Substitutions at a nanobody interface with a DUF3617 family protein

The surface covered by the nanobody was a stretch of β-strands and an adjoining loop on a DUF3617 family protein from Sphingomonadales, with polar, charged and hydrophobic side chains lying close together. All structures and effects on binding described here were inferred by computation, and none was observed experimentally. Residues are numbered sequentially along each chain, without an antibody numbering scheme.

The target sequence, possibly one domain of the protein, was: MAAAVAGTLLLAPAAAQSPSMAMLGTLQTGQWDIRYREGSAATRLCVRTGREFIQLKHGGAGACSRFVVEDAPGMVTVQYTCRGNGYGRTSIRRETPALVQIESQGIADGQPFALTAEARRTGACR

The starting nanobody was: EVQLVESGGGLVQAGGSLRLSCVASGIRLGDDLYAWYRQPPGNERDWVATILADMIKYADSVKGRFTVSRDNAKNTLYLQMNSLEPEDTATYYCWDPKRKIWGQGTLVTVSS

The two are predicted to dock like this:
Amino acid sequence: MAAAVAGTLLLAPAAAQSPSMAMLGTLQTGQWDIRYREGSAATRLCVRTGREFIQLKHGGAGACSRFVVEDAPGMVTVQYTCRGNGYGRTSIRRETPALVQIESQGIADGQPFALTAEARRTGACR
Amino acid sequence: EVQLVESGGGLVQAGGSLRLSCVASGIRLGDDLYAWYRQPPGNERDWVATILADMIKYADSVKGRFTVSRDNAKNTLYLQMNSLEPEDTATYYCWDPKRKIWGQGTLVTVSS
């Protein structure tokens, strides 16, 4: 039928957008504390959708495209590319709606990174 | 216990090709991130290429000439180097960022 011509010539079709990642929607909203295995200082994150966990290391990046590699009730794996600013692959495993394990690897600011973190909901966002 | 061992370096004339290997032991490579670096004589280590699952990225200086691959059956990473130039002379290392392990390196010398 009518091709989505001008505006979509530069973009993948909407059908190529990532699937729902339904497991992330099962996570409790609120403030989560993130503890890193390598001993980096813990950080805090206000979680609204669960997608906030995908790009923990990739600071300062602009819009990133995402490609879901695994989308299961207990595990989501997402590869993402930030044009000009590197890429990553993040796996999020749900232990409970308030507790996840995160592995993320990639390149940020021209440098390879690898992190393992445990994130736990601790309360309401402030 | 976890080791990365590079091999395949040597002397090659400009325009030539070499394939480097990085054999892992004590771990399985899987889909984890690994990188190739090189250290020219008297200089710091420079990033060359990274492979993470099916995502591969190259430094601009080697793009189009070098290719990274992974063979999980042999637990080995490869760096295929084509169209070599004297500026590619360096000790080449593989790097495991997750475990913070470097290989011992393999020397590549490109003669004019």

In the binder's CDR1, D31 formed a salt bridge with target R89, while D32 and the backbone of L33 hydrogen-bonded to target Q105. CDR2 lay across target Q79, Y87, G88, R89, Q105 and I107. Framework residues Y37 and W47 met target P112 and I107, respectively, and K98 in CDR3 paired with target E103. Each candidate was made from, and compared with, the best design so far, called the baseline. All substitutions were in the binder.

With L52E+M55E, predicted affinity was much lower. Binder L52 had rested on target Y87, G88, R89 and Q105, and M55 on Q79 and Y87, but the candidate could not be placed reliably. Burying carboxylates where hydrophobic side chains had been was probably costly.

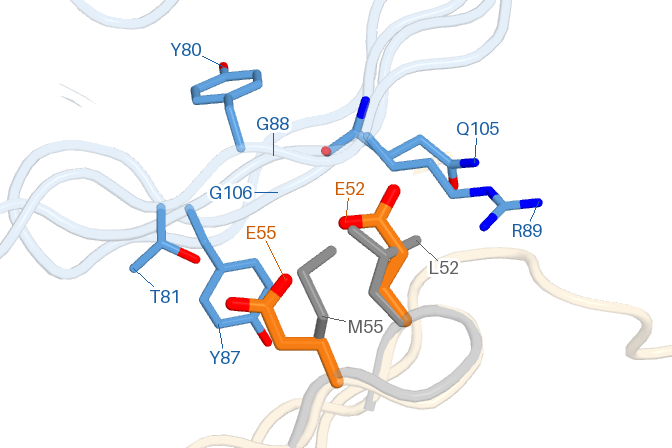
L52E+M55E is laid onto the baseline pose near target Y87, R89 and Q105, with old side chains gray, new ones orange and target residues blue. Throughout, dashed lines are the polar contacts of just the one model drawn; the description keeps to bonds found in a majority of the models.

A35T+M55I was predicted to be harmless but no improvement, and was not kept. Threonine only grazed target P112, as alanine had, and isoleucine preserved methionine's packing on target Q79 and Y87. Losses elsewhere, including the hydrogen bond from binder D54 to target Q79, had no evident net cost.

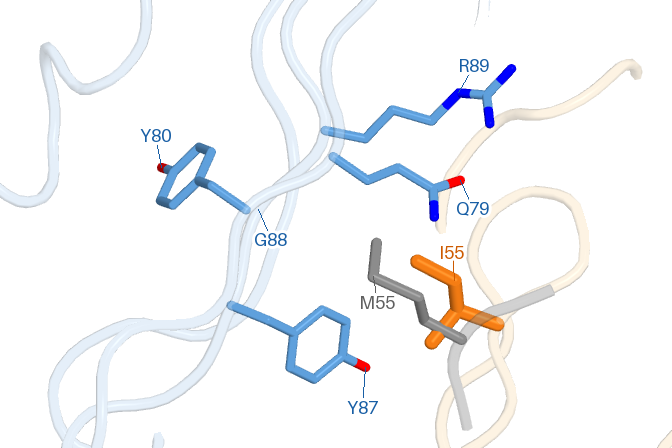
M55I is shown beside target Q79 and Y87.

M55F was expected to give a weaker binder. Methionine's contacts with target Q79 and Y87 gave way to an uncertain binding mode, so the rigid ring may have been hard to accommodate in this version of the interface.

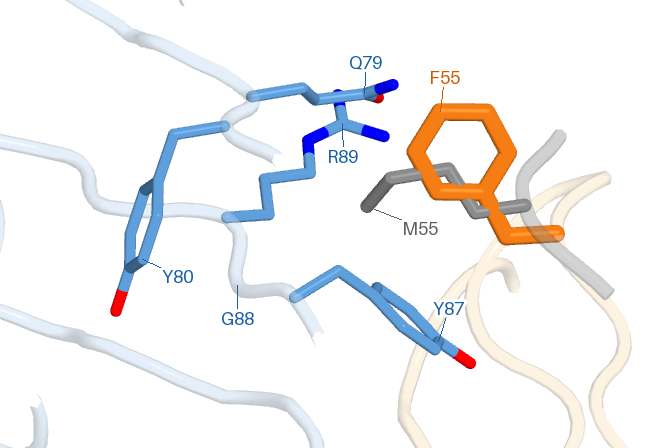
M55F is shown with target Q79, Y87 and R89.

A53N lowered predicted affinity sharply. The alanine had sat against target R89, and no dependable complex emerged with asparagine, perhaps because a larger, polar group did not fit there.

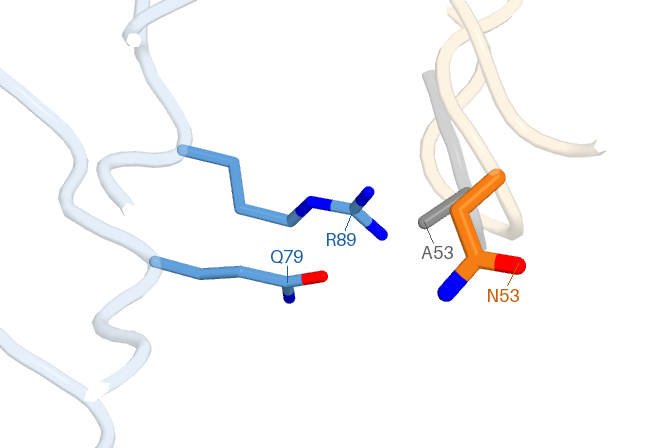
A53N appears near target Q79 and R89.

For D31N+L33V, predicted affinity was higher, and this candidate became the baseline. Binder N31 gave up the salt bridge and only brushed target R89, while V33 retained leucine's backbone hydrogen bond to target Q105 and its packing on Q105 and G106. Binder A35 now packed against target P112 and Y37 hydrogen-bonded to Q111, whereas binder D32, A53 and D54 lost contacts. Closer engagement around target P112 may have outweighed the losses, though neither substitution could be credited alone.

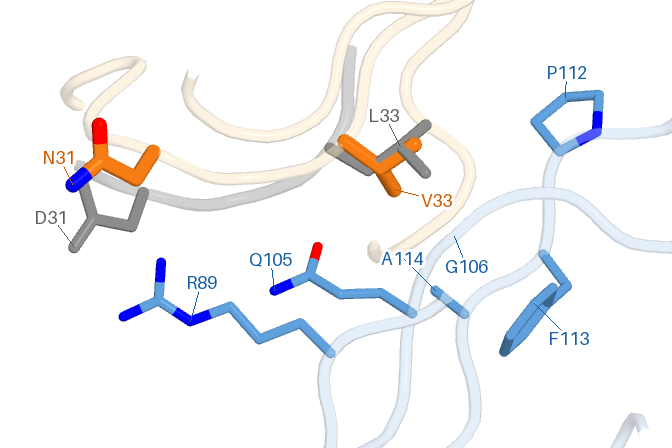
D31N+L33V is shown with target R89, Q105, G106 and P112.

P97I+K98F was predicted to be very harmful. In the baseline, binder P97 lay on target P112 and K98 on A114, but the candidate had no convincing placement. Losing proline's constraint on the CDR3 backbone was one possible cause.

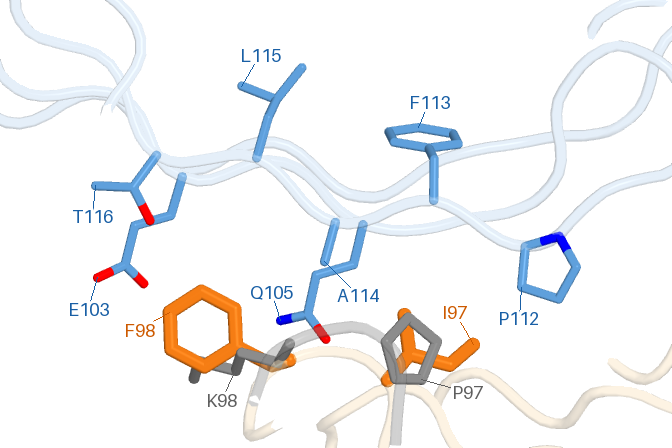
P97I+K98F is shown near target E103, P112 and A114.

A much weaker binder was expected from L52P+I56T. Binder L52 had covered target G88, R89 and Q105, while I56 scarcely reached Y87. The modelled complex became unreliable, plausibly because proline both removed leucine's packing and restricted the backbone.

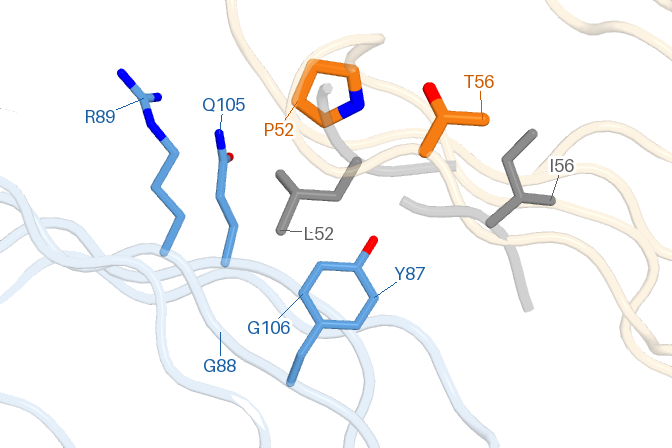
L52P+I56T appears with target Y87, G88, R89 and Q105.

M55F, now on the baseline carrying D31N+L33V, left predicted affinity about the same and was not adopted. The ring kept methionine's contact with target Y87 but lost Q79, while binder W47 gained a hydrogen bond to the backbone of target G110. These changes may have offset each other.

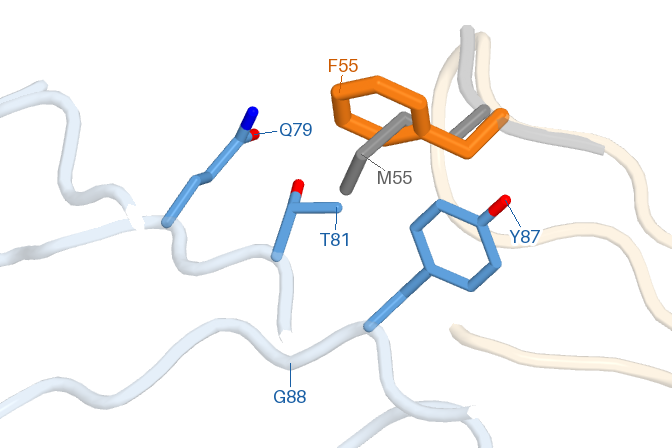
M55F is shown beside target Q79, T81 and Y87.

Predicted affinity was lower with V33L+I56T. Leucine made the same contacts with target Q105 and G106 as valine, and binder position 56 stayed marginal to target Y87. Despite added packing elsewhere, binder A35 and P97 lost target P112, and K98 lost A114. This suggested that the shorter valine let its neighbors settle closer, although I56T could have contributed.

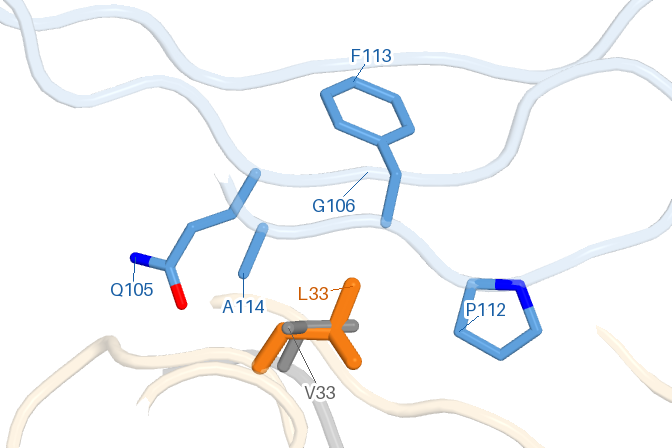
V33L is shown with target Q105, G106, P112 and A114.

T50K was predicted to be strongly harmful. Threonine had packed against target I107, and with lysine the binding mode was unresolved. A long, charged side chain probably suited this hydrophobic spot poorly.

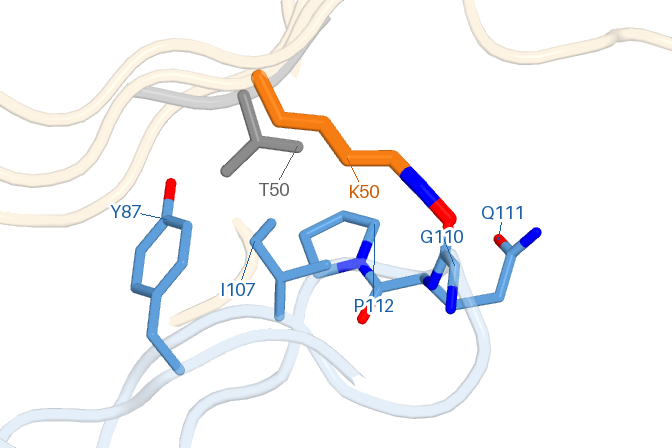
T50K appears near target Y87, I107 and P112.

D32I gave a much lower predicted affinity. Isoleucine still touched target Q105 but could not replace aspartate's hydrogen bond, and binder L52 and K98 lost their packing on target G88 and A114, respectively. Nonpolar contact seemed a poor exchange for the polar interaction.

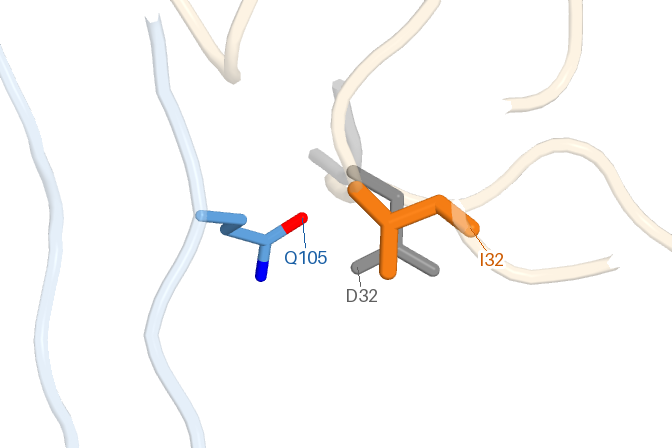
D32I is shown beside target Q105.

The A35L+I56Y candidate was expected to be a weaker binder. Leucine kept alanine's contact with target P112, while tyrosine lost even the slight touch of I56 on target Y87. Binder T50 gained a hydrogen bond and packing with Y87, but Y37 lost target Q111 and P112, and K57 lost I107. The bulkier leucine may have crowded Y37 away.

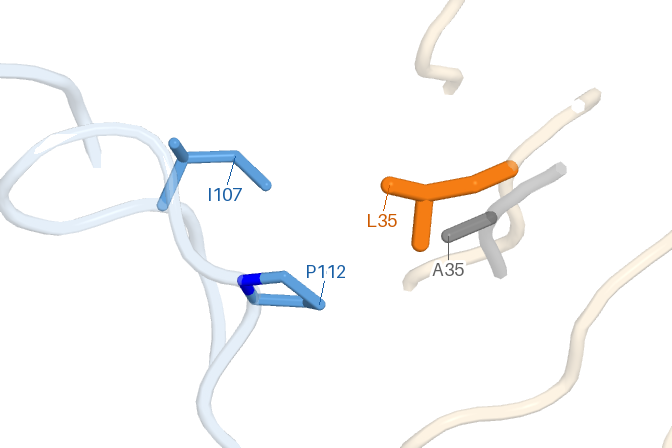
A35L is shown with target I107 and P112.

D32Q+T50I was predicted to be harmful. Glutamine lay against target Q105 without aspartate's hydrogen bond. Binder I50 reached target P112 as well as I107, and W47 bonded to the backbone of G110, but A35 lost P112 and L52 lost G88. The missing bond to Q105 echoed D32I and offered a likely, though not isolated, explanation.

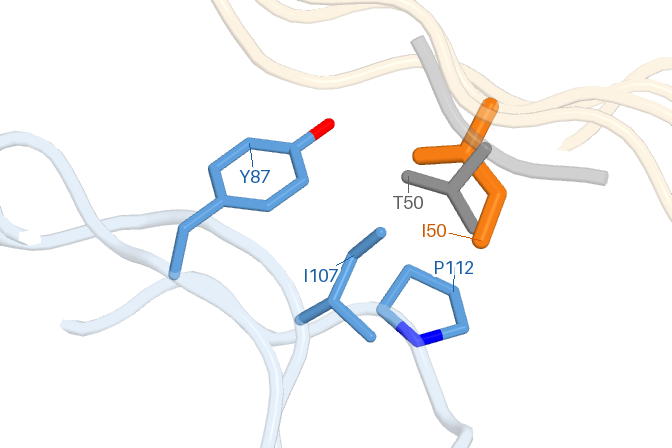
T50I appears with target Y87, I107 and P112.

K98W was predicted to be helpful and was carried forward. Where lysine had packed only on target A114, tryptophan spread across E103, Q105, A114 and L115 and hydrogen-bonded to Q105. The indole, a broad flat ring with a hydrogen-bond donor, appeared well matched to this partly polar strand surface.

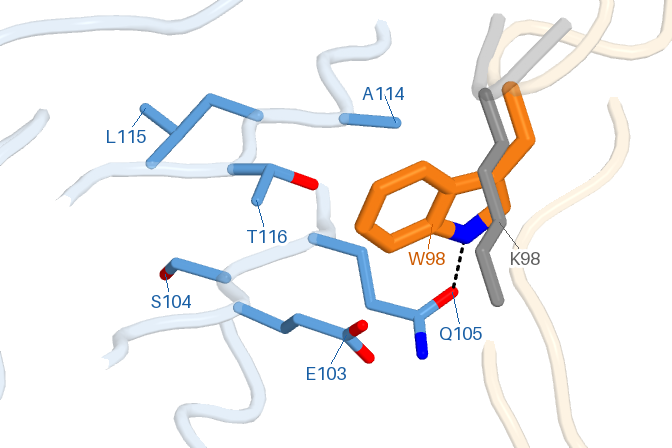
K98W is shown with target E103, Q105, A114 and L115.

N31Q+M55F was expected to give a stronger binder, and both substitutions entered the baseline. Glutamine, like asparagine, hardly touched target R89. Phenylalanine kept the packing on target Q79 and Y87, though a backbone hydrogen bond to Y87 disappeared. Binder V33 gained target P112, and W47 gained packing on Q111 and a hydrogen bond to the backbone of G110. Since M55F alone had not helped earlier baselines, the gain may have depended on Q31 or on the changed surroundings.

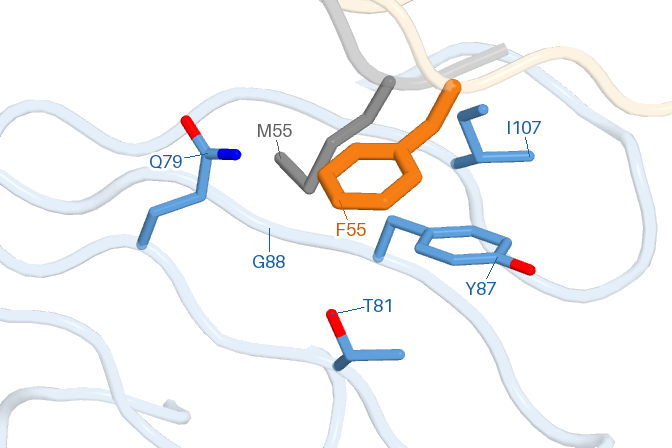
M55F is shown near target Q79, Y87 and I107.

With P97L, predicted affinity was far lower. Proline's contact with target P112 was replaced by an ill-defined complex. As with P97I+K98F, another hydrophobic residue did not suffice, suggesting that proline's shape or backbone constraint mattered.

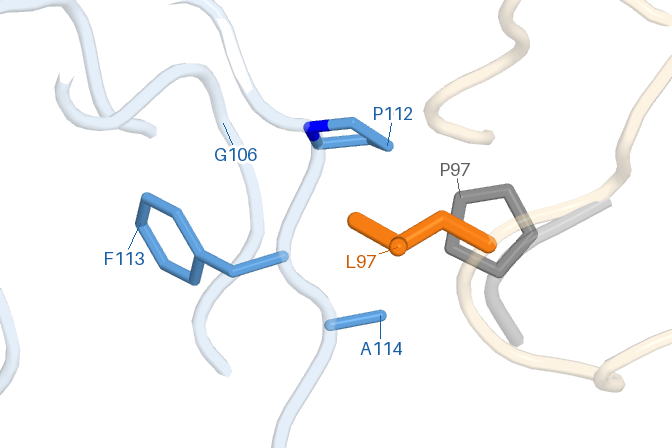
P97L is laid onto the baseline pose near target P112, F113 and A114.

V33G+L52V was predicted to be severely harmful. Binder V33 had contacted target Q105, G106 and P112, and L52 had spanned Y87, G88 and Q105 through I107. No trustworthy placement remained, probably because shortening both side chains hollowed out the middle of the interface.

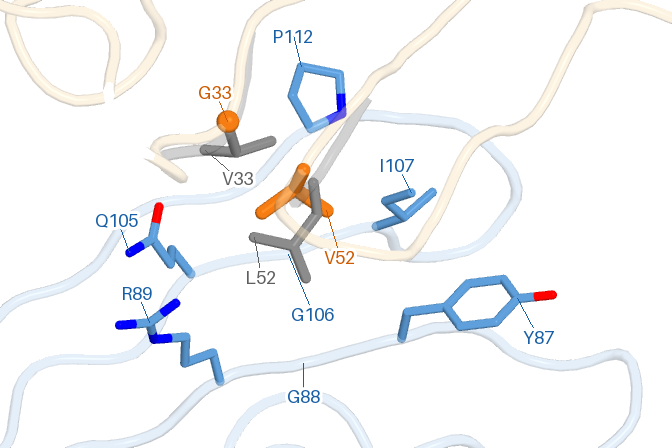
V33G+L52V is laid onto the baseline pose near target Y87, Q105, G106 and P112.

T50M+F55L was expected to yield a far weaker binder. Methionine kept threonine's packing on target I107 and P112 and added Y87, but lost its hydrogen bond to the backbone of G110. Leucine held target Y87 but not Q79. Binder W47 traded its own bond to G110 for packing, and V33 lost target G106 and P112. The added hydrophobic contact apparently did not repay these losses.

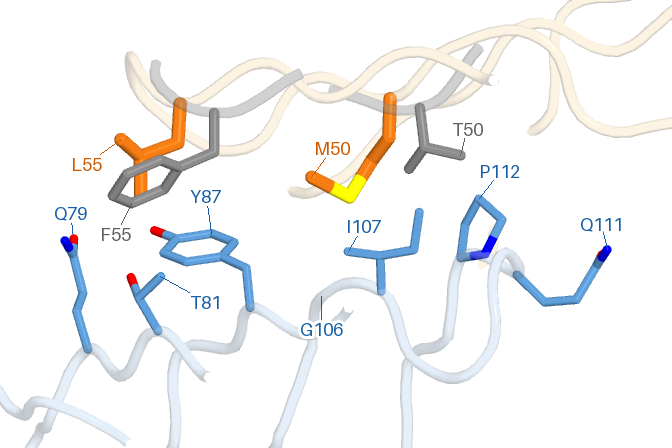
T50M+F55L is shown with target Q79, Y87, I107 and P112.

V33Y made predicted affinity much lower. Valine had fitted against target Q105, G106 and P112, whereas the tyrosine candidate could not be positioned with confidence. The ring was probably too large for a site so near the target backbone.

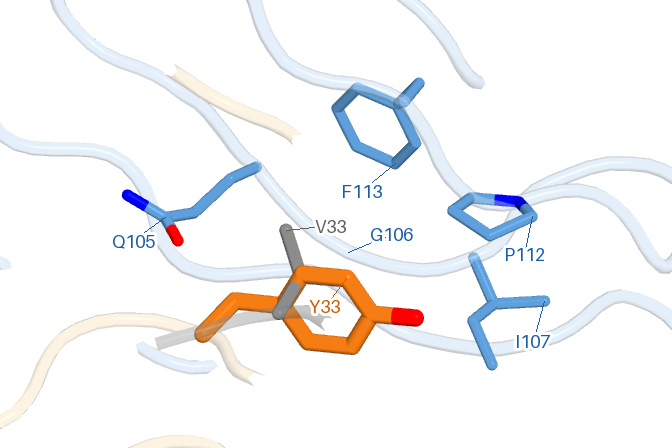
V33Y appears beside target Q105, G106 and P112.

The best design overall carried D31Q+L33V+M55F+K98W relative to the start, with a confidently modelled interface and a much higher predicted affinity. Its sequence was: EVQLVESGGGLVQAGGSLRLSCVASGIRLGQDVYAWYRQPPGNERDWVATILADFIKYADSVKGRFTVSRDNAKNTLYLQMNSLEPEDTATYYCWDPWRKIWGQGTLVTVSS

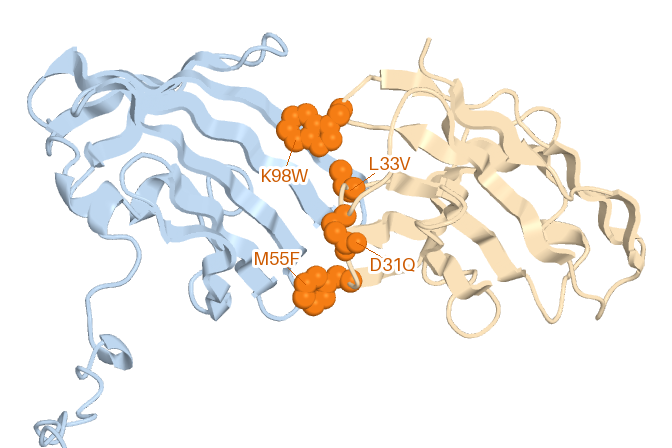
The whole final complex is shown with the target pale blue, the binder pale orange and the side chains that differ from the start as orange spheres.

Taken together, the predictions favored a binder that surrounded target Q105 and fitted closely around G110, Q111 and P112. Around Q105, this meant a hydrogen-bonding aspartate at binder position 32, a compact valine at 33, leucine at 52 and tryptophan at 98, the only gain traced to a single substitution. Around P112, it meant a small residue at binder position 35, proline at 97, and hydrogen bonds from Y37, W47 and T50. Binder position 55 suited a hydrophobic side chain reaching both target Q79 and Y87, with the value of phenylalanine depending on context, while the salt bridge from position 31 to target R89 was dispensable.

The predictions disfavored lysine at binder position 50, asparagine at 53, a large ring at 33, replacement of P97 and loss of the hydrogen bond from D32. Paired substitutions also argued, less directly, against placing charges at 52 and 55, shortening 33 and 52, or adding hydrophobic bulk at 35 or 50 at the expense of hydrogen bonds.